How can a small helical protein cover a site where aromatic rings lie among charged side chains and loops with exposed backbone? It must bury nonpolar surface without stranding polar groups away from water. Here an 84-residue minibinder faces that problem on an ATP-binding cassette domain-containing protein from Acidobacteriota. All structures and binding outcomes below are computed, not measured.

Target sequence: MSEPLLHEHITAKLDSITIDVTVALRSPWTVLFGPSGSGKSTILRSIAGLRGGPPAWKRHIPLASQKAALFPHMSVKANLEFGRELPTGDSKREQELHAERFQDLVRLFRIGDLLGRYPAQLSGGQAQRVSVARALMPRYSRLVLLDEPFTGLEQALRDELLLALKQWTREHRLPVLSVTHDVTEALLLEAEVIKLHEGRIVAQGPAQEVLAEERLQLLRSLDGSRTFTL

Starting binder sequence: MDYSKLSLEEILEKADELMEESMKVPNFIEFFENKLKGVLLEAAKRVGKEAAEKVAKFKPKDGDELADLYNEVSNKIAKKLENE

Predicted structure:
Amino acid sequence: MSEPLLHEHITAKLDSITIDVTVALRSPWTVLFGPSGSGKSTILRSIAGLRGGPPAWKRHIPLASQKAALFPHMSVKANLEFGRELPTGDSKREQELHAERFQDLVRLFRIGDLLGRYPAQLSGGQAQRVSVARALMPRYSRLVLLDEPFTGLEQALRDELLLALKQWTREHRLPVLSVTHDVTEALLLEAEVIKLHEGRIVAQGPAQEVLAEERLQLLRSLDGSRTFTL
Amino acid sequence: MDYSKLSLEEILEKADELMEESMKVPNFIEFFENKLKGVLLEAAKRVGKEAAEKVAKFKPKDGDELADLYNEVSNKIAKKLENE
Repeated sequence: MSEPLLHEHITAKLDSITIDVTVALRSPWTVLFGPSGSGKSTILRSIAGLRGGPPAWKRHIPLASQKAALFPHMSVKANLEFGRELPTGDSKREQELHAERFQDLVRLFRIGDLLGRYPAQLSGGQAQRVSVARALMPRYSRLVLLDEPFTGLEQALRDELLLALKQWTREHRLPVLSVTHDVTEALLLEAEVIKLHEGRIVAQGPAQEVLAEERLQLLRSLDGSRTFTL
Repeated sequence: MDYSKLSLEEILEKADELMEESMKVPNFIEFFENKLKGVLLEAAKRVGKEAAEKVAKFKPKDGDELADLYNEVSNKIAKKLENE
């Protein structure tokens, strides 16, 4: 049995719920699924090192939060390049690898026209794309965390970006833990799903199995028919 | 504040904390001069005299220049920690 990519016990007390979960990630892409208020963001922040334990810089687990937290006094370009893993003046190879990754992510997220802008000049969807690209700039991350990525985008573009990102992260051997409440997103990714309810993990496994009931309910609502198998 | 007693890891942690705080301030140039410069100067002293002099004389025109300085100093420290 292989070692998990991540294995952490997370506890937290919030106003309305107590979070007590053990997160074990074994798949290249795992989706943390649940309704608002189920503890998804608290779990992500804990894994990122933003709630105590080893400091965030030591964990190498960048987070793209739902509310894009970009430095308002820095351009998009500067936001993307911010961090300790930038090239030194002494290493041509490191500079080339950094430049290649920068260009790849600029192309992937279609942010070339935005590079000179400041965060206040971005739409919500543009800021989300920049925030995700920034989280992917480090070359030595153990895992990347995506909190409801691309919710501000039109669905066709969102799906295109998610599939392209799935391929890109696979090619770079970069595991992903994303958060969503959108059944169609979890199914599109064909991800492993961790299902949350009131601060607890109630199921974990392939999206088709874990979200079977939610998928059925969605289909019933859209089609206007209710078919039951006895 | 006197950062000379902190470890390199603690200095980096404090610098990250202050950069996060900078997101909320109305005047980042003033925030740099009053808060961030001190921690970056201590970090740069651990790297060498040339880095320390660069930070001591640094006058950012905008946030992009500050980001460049921060990246340069933090990258040199990270390399030092890797070579231990």

Each variant is built from and compared with the current lead, initially the starting binder.

Does D16Y/M23I/F28W impair binding to the target?

Prediction: No; binding is left about the same. Binder Tyr16 trades a salt bridge with target Arg84 for contact with Phe82. Binder Ile23 meets target Leu70 instead of Pro72, and Trp28 keeps its predecessor's contact with target His73. Elsewhere, binder Asn75 loses a hydrogen bond to the target backbone. Gains and losses may cancel, and the mutations are not kept.

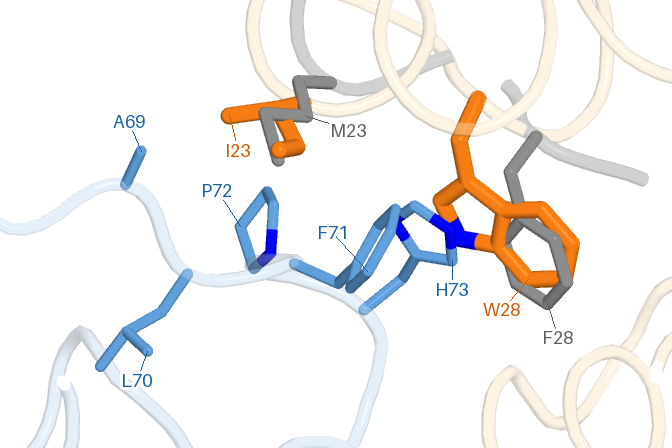
M23I/F28W near target Ala69, Leu70, Phe71, Pro72 and His73, with old side chains gray, new ones orange and target residues blue. Only one of the repeated predictions is pictured each time, with dashes for its possible hydrogen bonds; only those that persist from model to model count as bonds in the text.

Would the E50D/N71F variant hurt the binder's grip on the target?

Prediction: Yes, it would weaken binding greatly, and no reliable complex emerges. Binder Asn71 hydrogen-bonds to the backbone of target Glu81 and Gly83, which a phenyl ring cannot do, while binder Glu50 has no stable target contact. Losing those bonds may matter, but neither mutation is tested alone. The current lead stays.

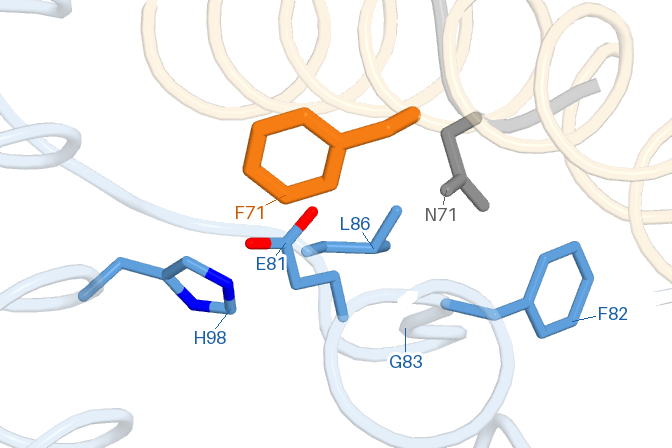
N71F near target Glu81, Phe82, Gly83, Leu86 and His98.

Is binding to the target worse or better with V39L/G63P?

Prediction: Far worse, with no trustworthy placement of the binder, so both are dropped. Binder Gly63 shares a backbone hydrogen bond with target His73, whereas binder Val39 makes no lasting target contact. Proline lacks an amide hydrogen and restricts the backbone, so it plausibly disrupts that bond.

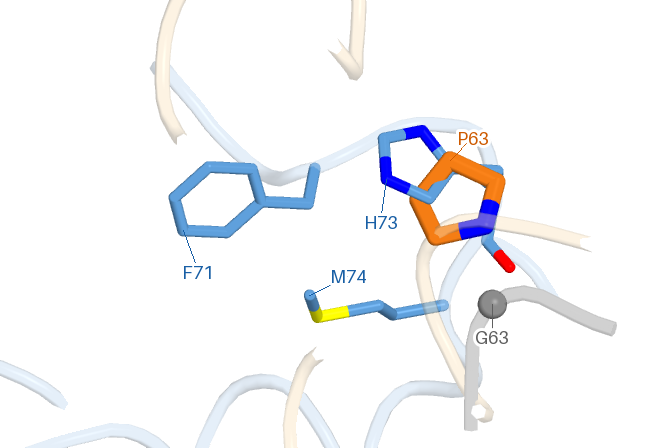
G63P, laid onto the earlier design's pose, near target Phe71, His73 and Met74.

Weaker or stronger: the binder with M23I/F28W/A67G?

Prediction: Stronger, and this becomes the current lead. Binder Ile23 still lies against target Ala69, Phe71 and Pro72, and binder Trp28 against target His73. Without alanine's methyl group, binder Gly67 only grazes target Met74 and Phe82. A less flexible side chain at 23 or a broader ring at 28 might help, but the contacts do not explain the gain.

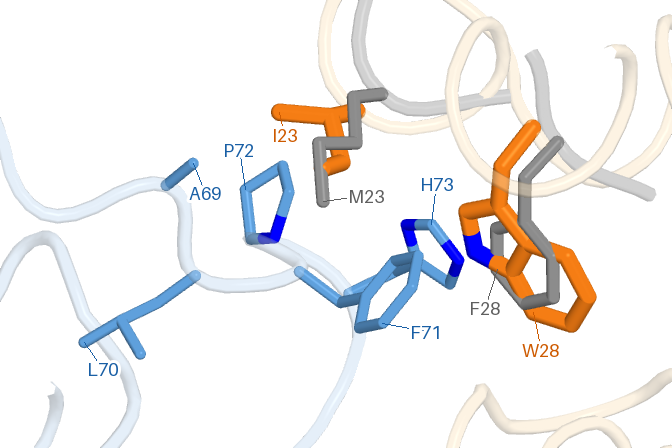
M23I/F28W near target Ala69, Leu70, Phe71, Pro72 and His73.

With L12I/I23M/L81H/E82N, is binding tightened or loosened?

Prediction: Greatly loosened, by the look of it, so the current lead stands. Binder Ile12 and His81 still meet target Trp57, Met23 keeps isoleucine's partners, and Asn82 loses only a faint contact with target His60. Polar histidine may suit the tryptophan less than leucine does, but such similar contacts leave the cause unclear.

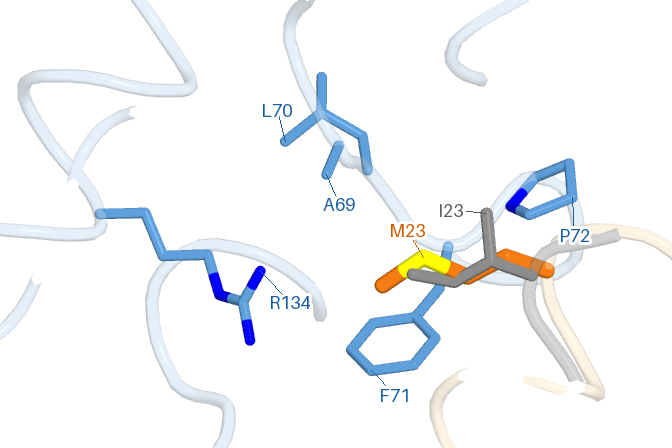
I23M near target Ala69, Leu70, Phe71, Pro72 and Arg134.

Does I23L/L66F/S74N/L81A impair binding?

Prediction: Yes, severely, and the variant is set aside. Binder Leu23 loses target Pro72, and binder Ala81 offers target Trp57 less surface. Binder Phe66 settles against target Met74, while position 74 still only brushes target Arg84. Binder Asp68 also ends up near target Glu81, so repulsion may compound thinner nonpolar contact.

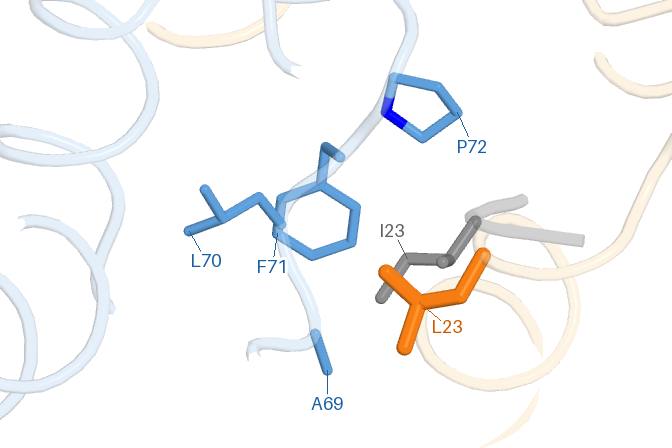
I23L near target Ala69, Leu70, Phe71 and Pro72.

Would D16Y/E20L/N71F/A78V hurt the binder's grip?

Prediction: No, it would improve it, and all four enter the current lead. Binder Phe71 gives up asparagine's hydrogen bonds and rests against target Glu81, Phe82, Arg84 and Leu86. Binder Tyr16 again swaps a salt bridge for target Phe82, which binder Leu20 lightly touches. Binder Val78 reaches target Trp57, Leu86 and Pro87, and binder Lys79 gains a salt bridge with target Asp90.

Broader nonpolar burial probably outweighs the lost polar bonds. N71F fares very differently beside E50D, which suggests that the accompanying mutations matter.

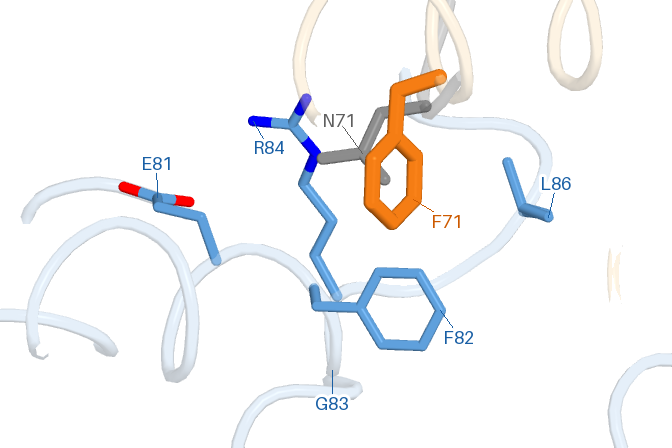
N71F near target Glu81, Phe82, Gly83, Arg84 and Leu86.

Is binding worse or better with L12I/E13R?

Prediction: Much worse, and neither is kept. Binder Arg13 gains a hydrogen bond to the backbone of target Gly53 and closer contact with Pro55, while binder Ile12 stays on target Trp57. These contacts do not account for the drop. Both variants containing L12I fare badly, perhaps because isoleucine, branched next to the backbone, suits this helix less.

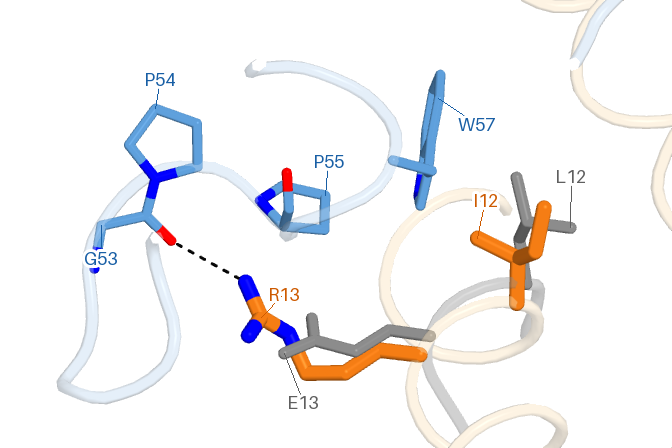
L12I/E13R near target Gly53, Pro54, Pro55 and Trp57.

Weaker or stronger: the binder with K24Y/G67L?

Prediction: Stronger, and the pair joins the current lead. Where binder Gly67 scarcely reaches target Met74, Leu67 nestles among Met74, Ala78, Glu81 and Phe82. Binder Tyr24 adds a glancing contact with target Ala69. Filling space at 67 is a plausible cause, though it is not isolated, and an earlier variant improves while shrinking that side chain.

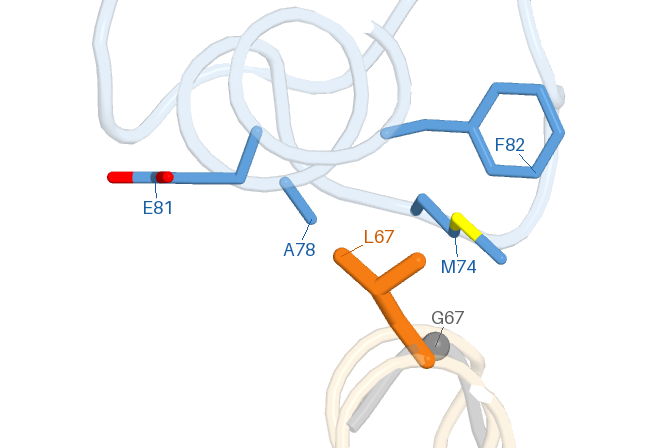
G67L near target Met74, Ala78, Glu81 and Phe82.

With S22Q/D64Q/V78F, is binding tightened or loosened?

Prediction: Sharply loosened, it seems, with no dependable bound structure. In the current lead, which stays, Ser22 hydrogen-bonds to target His73, Asp64 to the side chain and backbone of target Ser75, and Val78 fits against target Trp57 and Pro87. All three replacements are larger and may spoil those close fits.

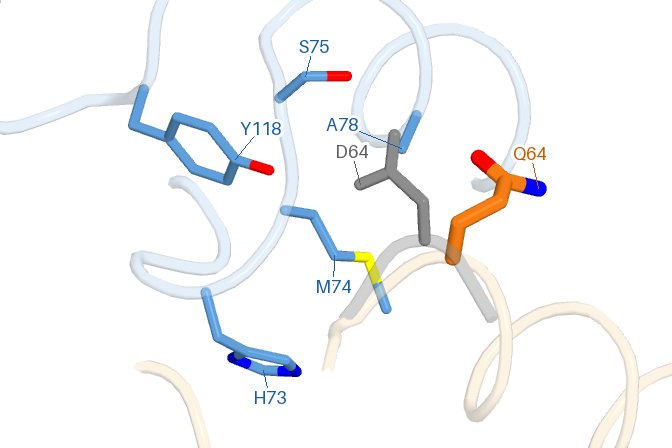
D64Q near target His73, Met74, Ser75, Ala78 and Tyr118.

Does Y16P/L66V impair binding?

Prediction: Yes, heavily; no convincing complex forms, and both are discarded. Binder Tyr16 by now touches target Ala56, Trp57, Arg59 and Phe82, whereas binder Leu66 only skims target His73. Proline removes the ring and probably distorts the binder's first helix too.

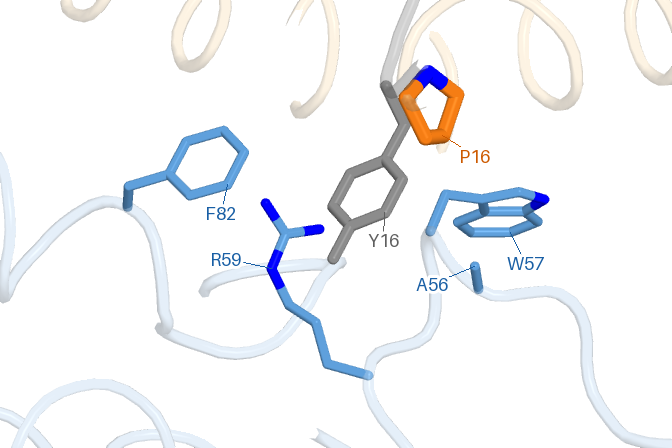
Y16P, laid onto the earlier design's pose, near target Ala56, Trp57, Arg59 and Phe82.

Would E13N/L20A hurt the binder's grip?

Prediction: No, binding should hold roughly steady, leaving the current lead in place. Binder Asn13 hydrogen-bonds to target Trp57 instead of leaning on it, while the smaller Ala20 loses contact with target Phe82. The new bond may offset the lost surface.

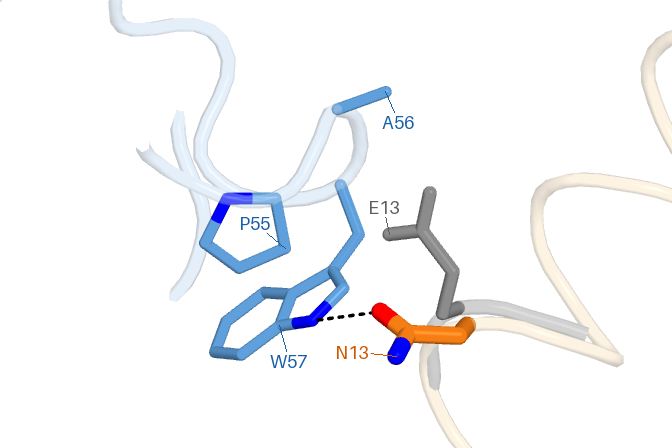
E13N near target Pro55, Ala56 and Trp57.

Is binding worse or better with E13F/W28S?

Prediction: Far worse, and the binder's placement becomes uncertain. Serine at binder position 28 removes the ring that covers target His73, while phenylalanine at 13 might crowd target Trp57. Either could be responsible, and neither is kept.

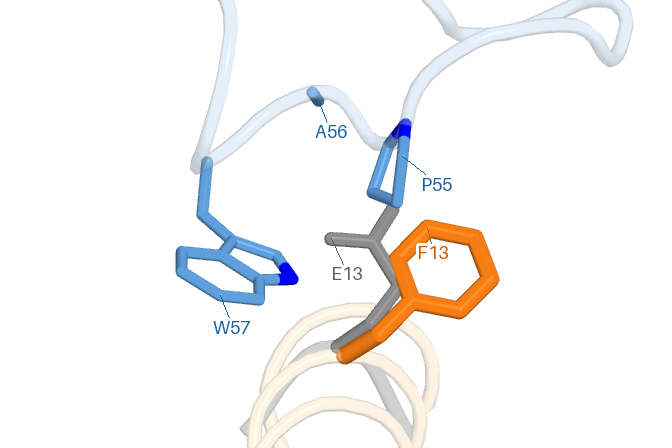
E13F near target Pro55, Ala56 and Trp57.

Weaker or stronger: the binder with L12Y/V78A?

Prediction: Neither, so the current lead remains. Binder Tyr12 keeps leucine's contact with target Trp57. Binder Ala78 lets go of that ring but touches target Leu86 and Pro87, and binder Glu9 regains a salt bridge with target Lys58. These shifts may balance out.

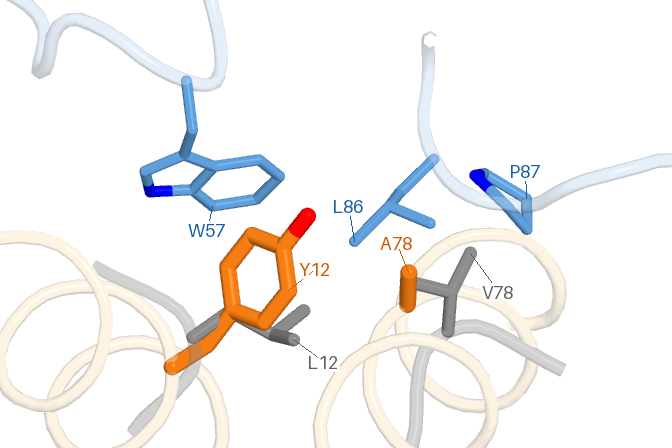
L12Y/V78A near target Trp57, Leu86 and Pro87.

With E13L/L20K/Y70R, is binding tightened or loosened?

Prediction: Greatly loosened, apparently, with no credible bound arrangement, and the variant is dropped. Binder Leu20 and Tyr70 both lie against target Phe82, and binder Glu13 against target Trp57. Two positive charges beside that phenyl ring would probably be costly to bury, although E13L may contribute.

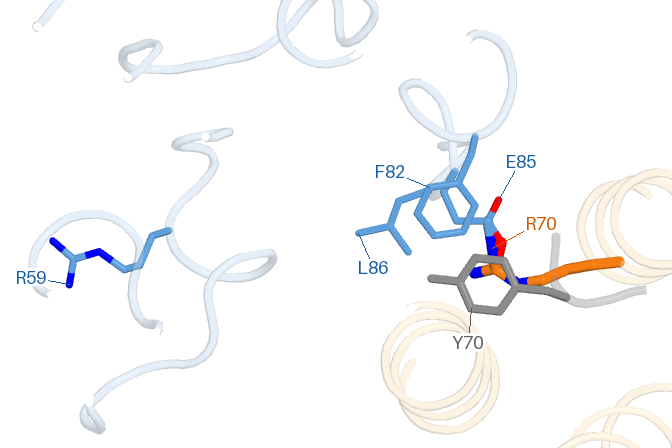
Y70R near target Arg59, Phe82, Glu85 and Leu86.

The best design overall is the lead reached with K24Y/G67L. It carries D16Y/E20L/M23I/K24Y/F28W/A67L/N71F/A78V relative to the starting binder and is predicted to bind far better.

Final binder sequence: MDYSKLSLEEILEKAYELMLESIYVPNWIEFFENKLKGVLLEAAKRVGKEAAEKVAKFKPKDGDELLDLYFEVSNKIVKKLENE

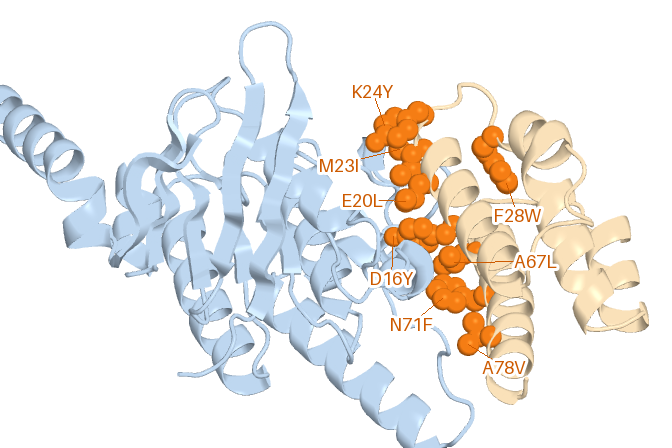
The whole final complex, with the target pale blue, the binder pale orange and side chains that differ from the start as orange spheres.

The predictions favor a broad nonpolar cover for the target's rings. Binder Tyr16, Met19, Leu20, Leu67, Tyr70 and Phe71 surround target Phe82. Binder Leu12, Glu13, Tyr16 and Val78 meet target Trp57, with tyrosine at 12 and alanine at 78 tolerated together. Isoleucine at binder position 23 suits target Ala69 through Phe71, and an aromatic ring at 28 suits target His73.

They also favor keeping the polar anchors: binder Ser22 and the Gly63 backbone to target His73, Asp64 to target Ser75, Asn75 to target Thr88, and Lys79 to target Asp90. The binder changes to avoid, each inferred from variants with several mutations, are proline at 16 or 63, isoleucine at 12, serine at 28, positive charges at 20 and 70, small or polar replacements for Leu81, and joint enlargement of 22, 64 and 78.